Sequence variation in an antibody Fv modelled against the RNA polymerase subunit Rpo11

The target was the DNA-directed RNA polymerase subunit Rpo11, possibly one domain of it.

Target sequence: MDLRVIEKDDAELTIEVAGENHTFMNVLKGTLLETDGVTAASYDMNPEQSGGQTEPLLTIKTDGDVDPVDALQAAAGHTSQKLQSFADTFEAAV

Starting antibody Fv, with heavy (HC) and light (LC) variable domains each numbered sequentially from their first residue: VH: EVQLVESGGGLVQPGGSLRLSCAASGYKSNIGRIHWVRQAPGKGLEWVGYNNAEKGKTNYNEKFKGRFTISSDKSKNTAYLQMNSLRAEDTAVYYCSRTFRTGSFDYWGQGTLVTVSS VL: DIQMTQSPSSLSASVGDRVTITCRASQAIYGLLAWYQQKPGKAPKLLIYSASKLFTGVPSRFSGSGSGTDFTLTISSLQPEDFATYYCQEYYSYPVTFGQGTKVEIK

Predicted complex (target, then binder):
């Protein structure tokens, strides 16, 4: 997975998420949308269908208080914790 | 030039109620997220919660949920902390503060003391 | 909830000394950390945000570093006005939590 910032300002971030699929992008989008101050989160698996060489794009919009980079960093961490929690709970149940 | 002024603190008996106000003035008319943070005498800082005046959304530290209610009046640029069923351990200086970046705070009021004593 | 543990709880140092205060989070917080200075009877003042970024108007003798769970506030040359209690604070998840504080006394 390689990340590249496409566009960034105080309330919007667009990044390229190279080498990831719908499943990963959807989980990350869901975690972002659970964050207060994230007003929109979306991804596009095929942002340019002509020979643009663009990997999937993730767009994050926030209110004026929440920084979109902070939101992404927290969302990534919370996603990892959700996966670890599932693994721990599953192990205990079986 | 941005100023936050807390008011409404005082002495109250256990089980009593108080409503604190945080009046914002100076800069922009929109107060955004106003947080409440408290500090018991000789102790550290503890986050109580916030209200987002733009969205009306509130987020509480679970420790206080059910006893404390955070609200705001956007037309008055004022946030409120309603405290019910007060206990001695709620004795603290209560600050309101403004979000600087995400969950950090750049402007703080001078605080208002709440003393809960029988 | 994330536990923030500061070390030391207090220290004494001379004017001109380099002072280091550490803060440890109970889990990774991805650099979403702030440092505050609080003098007796006053509200806290923001010094550092995003672990290492100096807030506007804060003297350059203050700096922050660290990542993951371990963070450091450094005062490169302690001044008499730096007598205060210092707090770290994470803003990775709610409830946001503070360290217990480090009291800095000037010899």
């Amino acid at each position: 997975m390689d990340l590249r910032v496409i566009e960034k300002d105080d309330a919007e971030l667009t990044i390229e998420v190279a080498g990831e699929n719908h499943t990963f992008m959807n989980v990350l989008k869901g975690t972002l949308l659970e964050t207060d101050g994230v007003t929109a989160a979306s991804y596009d698996m095929n942002p340019e269908q002509s020979g643009g060489q663009t990997e999937p794009l993730l767009t994050i919009k926030t209110d004026g208080d929440v920084d979109p980079v902070d939101a992404l960093q927290a969302a990534a961490g919370h996603t990892s914790q959700k996966l670890q929690s599932f693994a721990d709970t599953f192990e205990a149940a079986v | 030039e941005v100023q936050l002024v807390e008011s409404g603190g005082g002495l109250v008996q256990p089980g009593g109620s108080l409503r604190l106000s945080c009046a914002a003035s100076g800069y922009k008319s929109n107060i955004g997220r106003i947080h409440w943070v408290r500090q018991a005498p000789g102790k550290g800082l503890e986050w109580v919660g916030y209200n987002n005046a733009e969205k009306g959304k509130t987020n509480y530290n679970e420790k206080f949920k059910g006893r404390f209610t955070i609200s705001s009046d956007k037309s008055k640029n004022t946030a409120y902390l309603q405290m019910n069923s007060l206990r001695a351990e709620d004795t603290a200086v209560y600050y309101c503060s403004r979000t600087f970046r995400t969950g950090s705070f750049d402007y703080w009021g001078q605080g208002t003391l709440v003393t809960v004593s029988s | 909830d994330i536990q923030m543990t500061q070390s030391p709880s207090s220290l004494s140092a001379s004017v001109g000394d380099r002072v280091t205060i550490t803060c440890r989070a109970s889990q990774a917080i991805y650099g979403l950390l702030a440092w505050y200075q609080q003098k007796p009877g006053k509200a806290p003042k923001l010094l550092i945000y995003s672990a290492s970024k100096l807030f506007t108007g804060v003297p350059s003798r203050f700096s922050g570093s660290g990542s993951g769970t371990d963070f450091t506030l450094t005062i490169s040359s302690l001044q008499p006005e730096d007598f205060a209690t210092y707090y770290c604070q994470e803003y990775y998840s709610y409830p946001v939590t503070f360290g217990q504080g480090t009291k800095v006394e000037i010899k």

All structures, and all gains, losses and null results in predicted binding, are computed estimates, not measurements.

Candidate 1 combined HC R33N + HC R101H + LC Y30H, and its reference was the starting design. In that reference, HC R33 (CDR-H1) formed salt bridges with target D36, D63 and D65 and a backbone H-bond to D65. HC R101 (CDR-H3) packed against D67 and D70 and formed salt bridges with both, while LC Y30 (CDR-L1) packed on G77. Predicted binding was greatly reduced, and the reference stood. The modelled complex was too uncertain for any new contacts to be read. A likely reason is the loss of positive charge opposite target aspartates, although the share of each mutation is unknown.

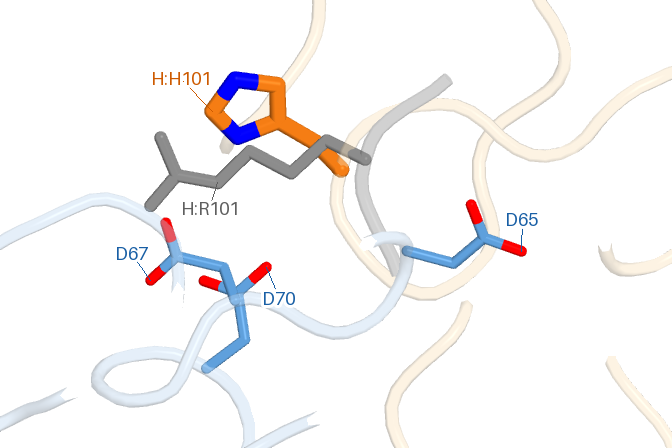
HC R101H laid onto the earlier design's pose, with the old side chain in gray, the new one in orange and target residues D65, D67 and D70 in blue. Only one of the repeated predictions is pictured each time, with dashes for its possible hydrogen bonds; a bond that most other predictions lack is treated as absent in the text.

Candidate 2 carried HC Y50N + HC T102N + LC L32N. HC Y50 (CDR-H2) packed on target D36 and H-bonded to it. HC T102 (CDR-H3) shared a backbone-to-backbone H-bond with D65, used its side chain to H-bond to D70 and to the backbone of D67, and packed on D70. LC L32 (CDR-L1) also packed on D70. The candidate was far inferior by the score and was dropped. Its pose was again unreliable. Asparagine is smaller than tyrosine and more polar than leucine, so lost packing may have contributed, but the three effects cannot be separated.

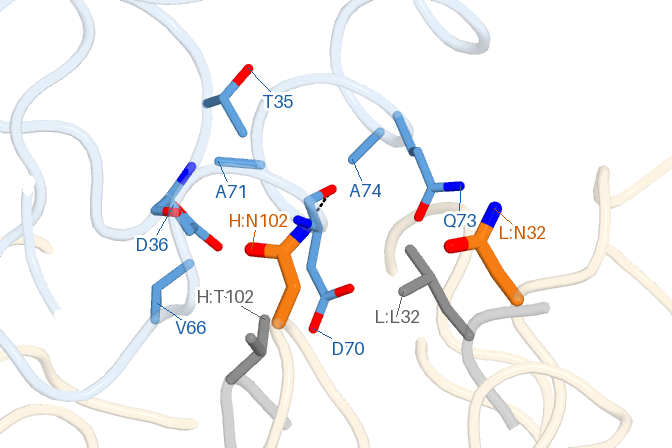
HC T102N and LC L32N near target residues T35, D36, V66, D70, A71, Q73 and A74.

Candidate 3 tested a single mutation, HC G32S, in CDR-H1. G32 made only slight contact with target D65. Predicted affinity was much lower, and the starting design remained the reference. No dependable placement was obtained for S32, and the contacts do not explain so large an effect from so small a change.

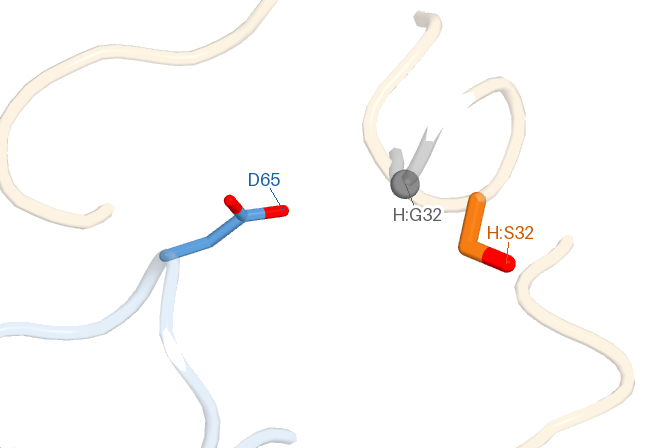
HC G32S laid onto the earlier design's pose, beside target D65.

Candidate 4 was also a single mutation, LC Y92F, in CDR-L3. Y92 packed on target A74, G77, H78 and Q81, a surface formed by one helix. Its side chain also H-bonded to Q81 and to the backbone of G77 and H78. This mutation was predicted to boost binding, and F92 was carried into the new reference. The ring kept its packing on all four residues, and the backbone of F92 H-bonded to H78. The side-chain H-bonds were gone, which suggests that the aromatic surface mattered more here than the hydroxyl group.

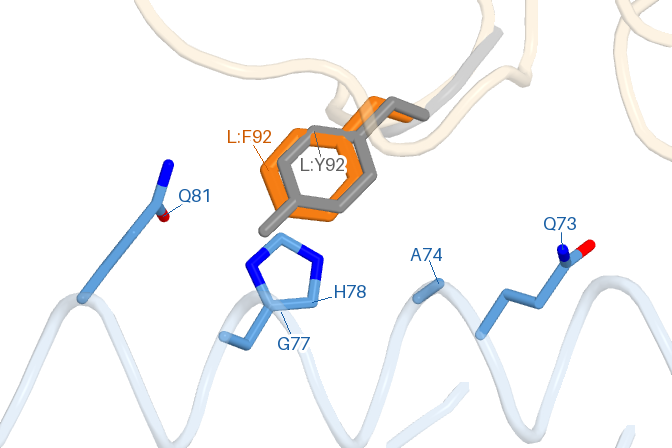
LC Y92F beside target residues Q73, A74, G77, H78 and Q81.

Candidate 5 paired HC G32F with LC Y30R. In the reference, G32 lay lightly against target D65 and LC Y30 packed on G77. Predicted binding was far weaker, so neither mutation was kept. The model gave no trustworthy position for either new side chain. Both replacements are bulky, and R30 put a charge where an aromatic ring had packed on glycine, but which of them did the damage is unresolved.

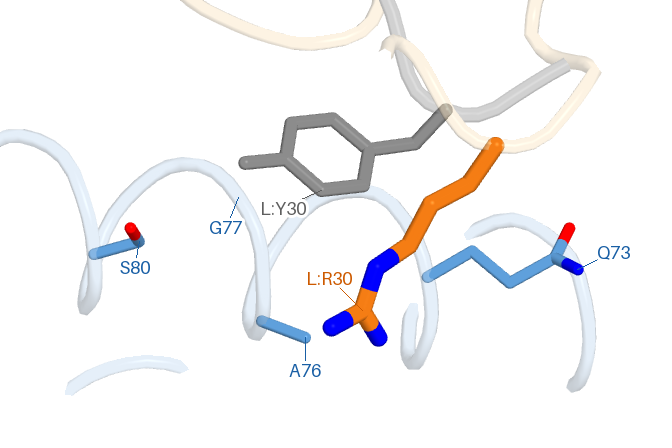
LC Y30R near target residues Q73, A76, G77 and S80.

Candidate 6 joined HC K57D + HC T99Q + HC T102S. K57 (CDR-H2) packed on target D36 and formed a salt bridge with it, and T99 (CDR-H3) packed on D65. T102 made the H-bonds to D65, D67 and D70 described above and packed on D70. The combination was predicted to diminish binding, and the reference was unchanged. Here the contacts could be read. D57 had no stable contact with the target, Q99 H-bonded to the backbone of D65, and S102 kept only its H-bond to D70 and its packing there. HC R33 lost its salt bridge with D65 and HC Y50 its H-bond to D36. New polar contacts from HC N52 to D65, HC K55 to D63 and LC Y94 to D36 did not compensate. Replacing a lysine with an acid opposite D36 is a plausible contributor.

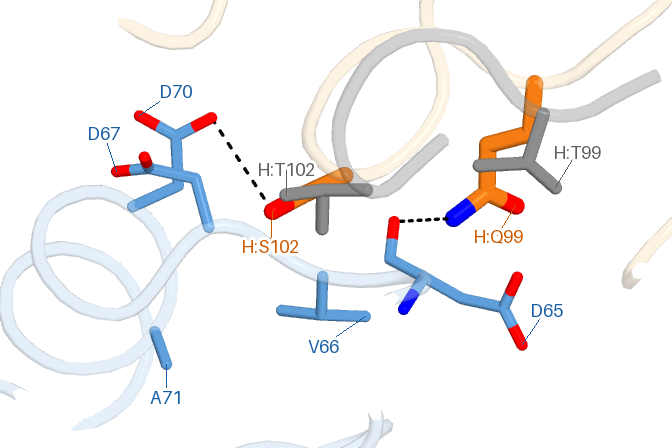
HC T102S and HC T99Q near target residues D65, V66, D67, D70 and A71.

Candidate 7 brought together HC G32R + HC N52K + LC F92N. G32 and N52 (CDR-H2) made only marginal contact, with target D65 and D63 respectively, whereas F92 packed across A74, G77, H78 and Q81. By the score, this candidate was far inferior to the reference, which was retained. No new contacts could be assigned with confidence. Exchanging the aromatic ring for a small polar side chain probably cost packing on the helix. The two added positive charges cannot be judged from this combination.

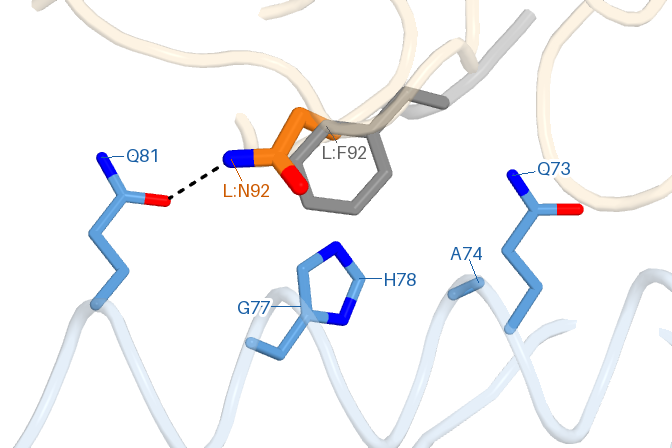
LC F92N beside target residues Q73, A74, G77, H78 and Q81.

Candidate 8 changed only the light chain, with Y30L + F92Y + S93Q. F92Y restored the starting residue. Y30 packed on target G77, F92 covered the helix surface from A74 to Q81, and S93 (CDR-L3) made slight contact with H78. Predicted affinity fell sharply, and F92 stayed in the reference. The pose was too uncertain to interpret, and the earlier contacts do not show which mutation was responsible.

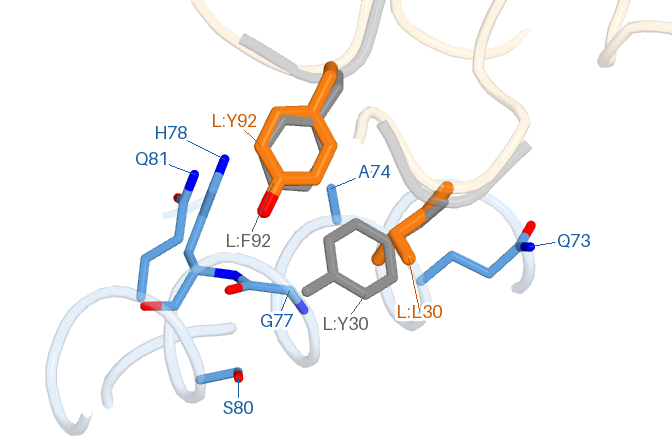
LC F92Y and LC Y30L near target residues Q73, A74, G77, H78, S80 and Q81.

Candidate 9 contained HC N52F + HC T99Q + LC Y30M. Before the change, N52 only grazed target D63, T99 packed on D65 and Y30 packed on G77. Predicted binding was improved, and all three mutations entered the reference. F52 packed on D63, and Q99 H-bonded to D65. M30 packed on both Q73 and G77, and its backbone H-bonded to Q73. LC Y94 (CDR-L3) gained packing and an H-bond at D36, while HC T102 lost its H-bonds to D65 and to the backbone of D67. The wider contact made by the larger or longer side chains may account for the gain, but no single mutation can be credited.

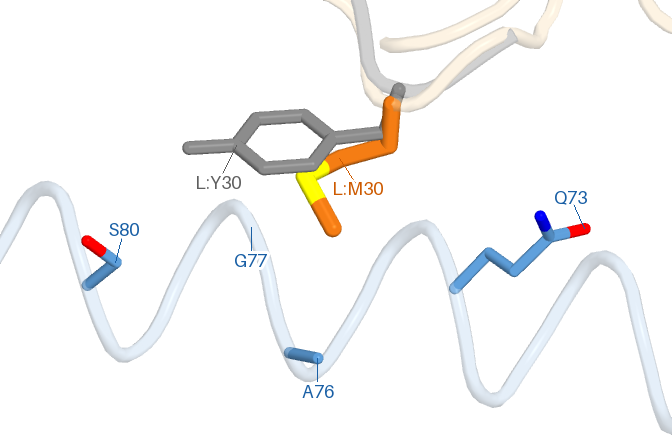
LC Y30M near target residues Q73, A76, G77 and S80.

Candidate 10 had HC R33T + HC R98G + HC R101F. R33 and R101 held their salt bridges with the target aspartates, D36, D63 and D65 for the former and D67 and D70 for the latter. R98 (CDR-H3) had no lasting contact with the target. Predicted binding was much weaker, and the reference was kept. The resulting interface could not be modelled reliably. Removing three positive charges from a binder that faces an acidic surface is the simplest explanation, without dividing the blame.

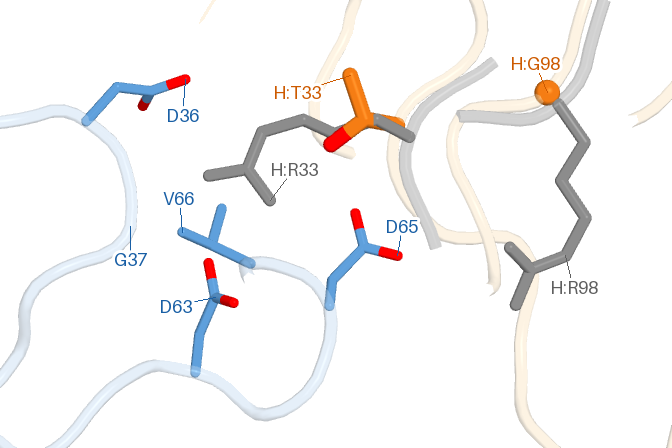
HC R33T and HC R98G laid onto the earlier design's pose, near target residues D36, G37, D63, D65 and V66.

Candidate 11 paired LC L32M with LC Y94R. L32 packed on target D70, Q73 and A74, and Y94 packed on D36 and H-bonded to it. The pair was inferior by the score, and both original residues were retained. M32 packed only on A74, while R94 formed a salt bridge with D36. HC K55 gained packing on D63, but HC R101 lost its packing on D67 and D70 and its salt bridge with D67. The added charge at position 94 evidently did not offset these losses, though the two mutations were not separated.

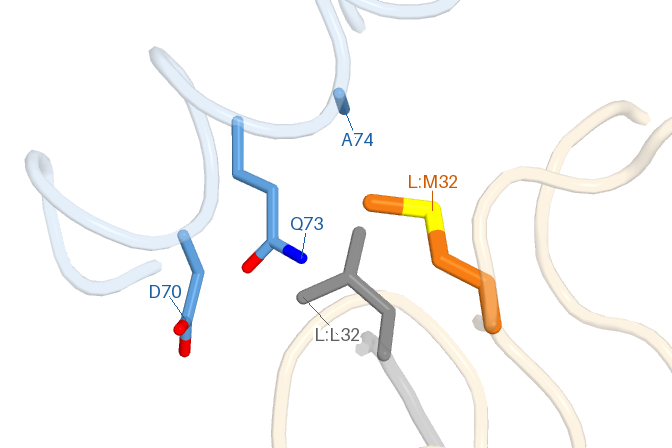
LC L32M beside target residues D70, Q73 and A74.

Candidate 12 comprised HC R101G + LC S50K + LC Y91S. R101 packed on target D67 and D70 and formed salt bridges with both. LC S50 (CDR-L2) and LC Y91 (CDR-L3) each made minor contact with D70. The combination was predicted to diminish binding greatly and was not adopted. G101 retained only slight contact with D65, V66 and D70, and S91 had no stable contact. K50 did gain packing and a salt bridge at D70, but LC M30 lost its packing on Q73 and LC L32 its packing on D70. The new lysine apparently could not replace what the arginine had supplied.

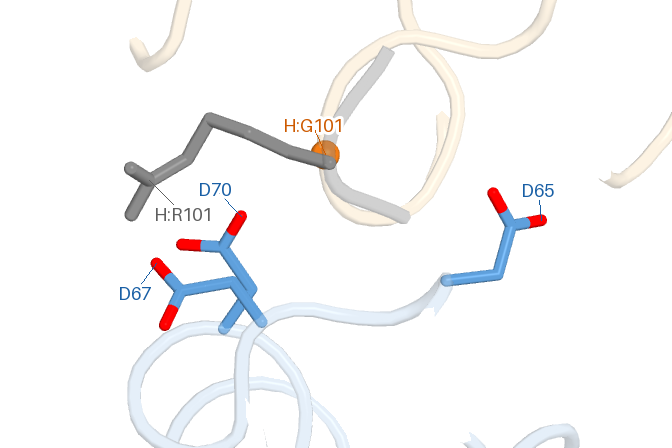
HC R101G near target residues D65, D67 and D70.

Candidate 13 isolated that heavy-chain position with HC R101W. The arginine still packed on target D67 and D70 and formed salt bridges with them. Predicted affinity was far lower, so R101 remained. W101 had no reliably modelled contacts. Because this was the only mutation, the loss belongs to it. Tryptophan is large but uncharged, which suggests that bulk alone could not substitute for positive charge beside two aspartates.

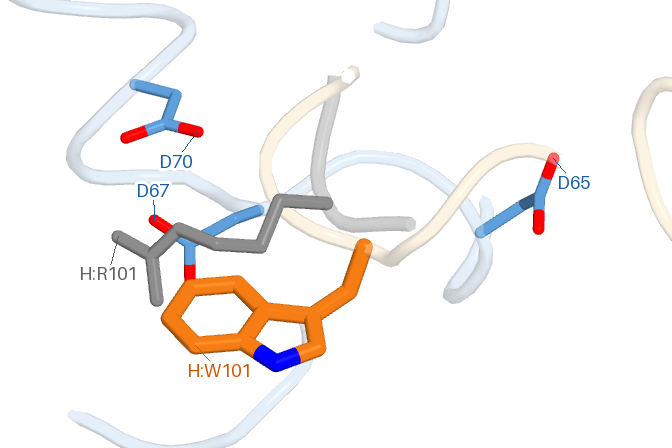
HC R101W laid onto the earlier design's pose, near target residues D65, D67 and D70.

Candidate 14 tried HC G32A + HC Q99H + LC Y91F. Q99 H-bonded to target D65, G32 touched the same residue lightly, and Y91 made slight contact with D70. Predicted binding was greatly reduced, and the reference did not change. The model offered no dependable view of the new side chains. Loss of the Q99 H-bond may have contributed, but the contacts do not settle the matter.

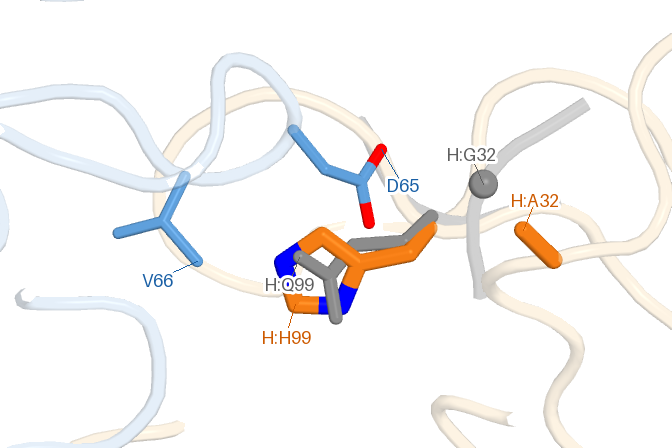
HC Q99H and HC G32A laid onto the earlier design's pose, near target residues D65 and V66.

Candidate 15 consisted of LC M30L + LC Y94F. M30 packed on target Q73 and G77 and made a backbone H-bond to Q73, while Y94 packed on D36 and H-bonded to it. The result was far weaker predicted binding, and both residues were left as they were. L30 packed on G77 alone, and F94 kept its packing on D36 without the H-bond. Elsewhere, HC R101 lost its packing on D70, HC T102 its H-bond to D70 and LC Q27 its H-bond to Q81. Losing a polar partner for D36 may have mattered, alongside the reduced reach of L30.

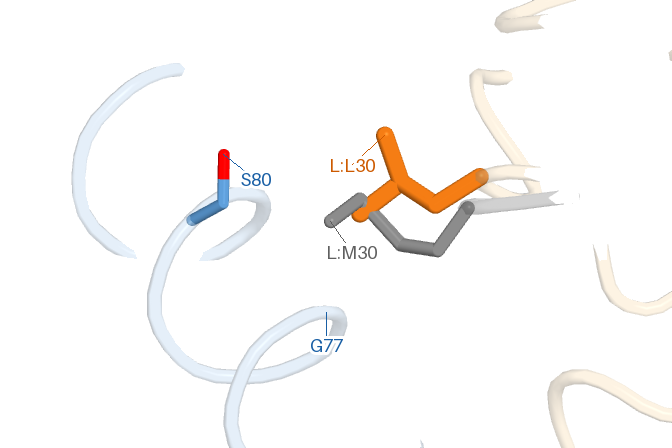
LC M30L near target residues G77 and S80, with the old binder laid onto the new pose.

Candidate 16 placed two mutations side by side in CDR-H1, HC I31D + HC G32K. Both original residues made only slight contact with target D65. The pair was superior by the score and became part of the reference. K32 packed on D65 and formed a salt bridge with it, whereas D31 still touched D65 only lightly. The opposite charge of K32 is a reasonable source of the gain, but the contribution of I31D is unknown because neither mutation was modelled alone.

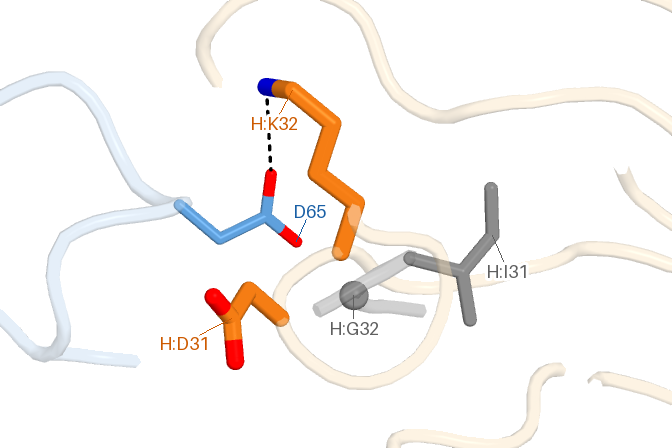
HC G32K and HC I31D beside target D65.

Candidate 17 combined HC R33N with LC M30S. R33 bridged target D36, D63 and D65 and made its backbone H-bond to D65, and M30 packed on Q73 and G77. Predicted binding was much weaker than that of the reference, which was retained. No contacts could be read with confidence. The likely costs were the positive charge of R33 and the nonpolar bulk of M30, in unknown proportion.

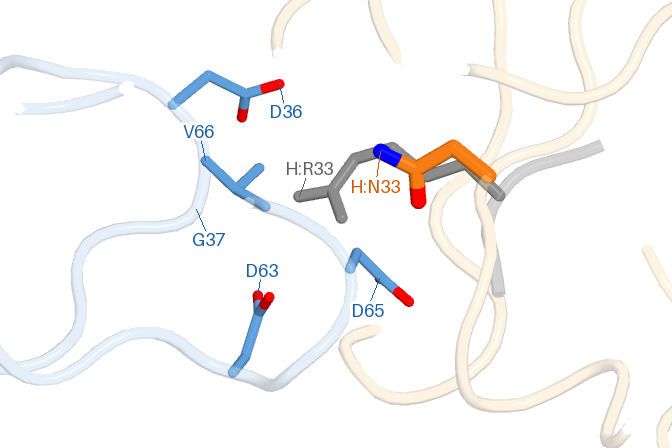
HC R33N near target residues D36, G37, D63, D65 and V66.

The best design was therefore the product of candidate 16, carrying HC I31D + HC G32K + HC N52F + HC T99Q + LC Y30M + LC Y92F. Its predicted binding was far stronger than that of the starting design, and its interface was modelled with confidence.

Final design: VH: EVQLVESGGGLVQPGGSLRLSCAASGYKSNDKRIHWVRQAPGKGLEWVGYNFAEKGKTNYNEKFKGRFTISSDKSKNTAYLQMNSLRAEDTAVYYCSRQFRTGSFDYWGQGTLVTVSS VL: DIQMTQSPSSLSASVGDRVTITCRASQAIMGLLAWYQQKPGKAPKLLIYSASKLFTGVPSRFSGSGSGTDFTLTISSLQPEDFATYYCQEYFSYPVTFGQGTKVEIK

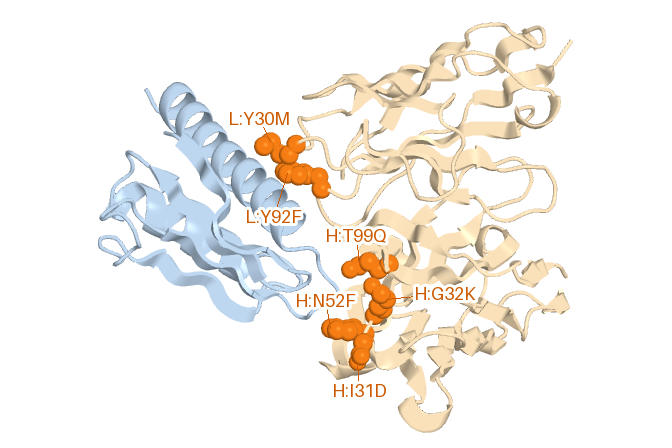
The whole final complex, with the target in pale blue, the binder in pale orange and the side chains that differ from the start shown as orange spheres.

Taken together, the predictions favored a binder with two complementary surfaces. The heavy chain faced the acidic loops and the start of the helix, where target D36, D63, D65, D67 and D70 called for positive charge and H-bonding groups. R101 was the best-supported position: H, F, G and W were all far worse in prediction, and W was tested alone. R33 should also be kept, since N and T failed, though always in company. K57, Y50 and T102 are better left unchanged, with the same reservation. At position 32, K succeeded together with I31D, while S failed alone and F, R and A failed in combinations, so a positive charge there is promising but not a general rule. F52 and Q99 were favored only as part of a successful group.

The light chain faced the helix, where A74, G77, H78 and Q81 favored aromatic packing. F92 was supported by a single mutation, and N failed there in a combination. M30 was favored as part of a group, whereas H, R, L and S at that position all appeared in weaker candidates. L32 suited its nonpolar site better than N or M, and Y94 was preferred to R or F for packing and H-bonding at D36, again without isolated tests. The predictions advise against removing positive charge opposite the aspartates, placing small polar groups on the helix surface, or expecting a new salt bridge elsewhere to repay the loss of R101.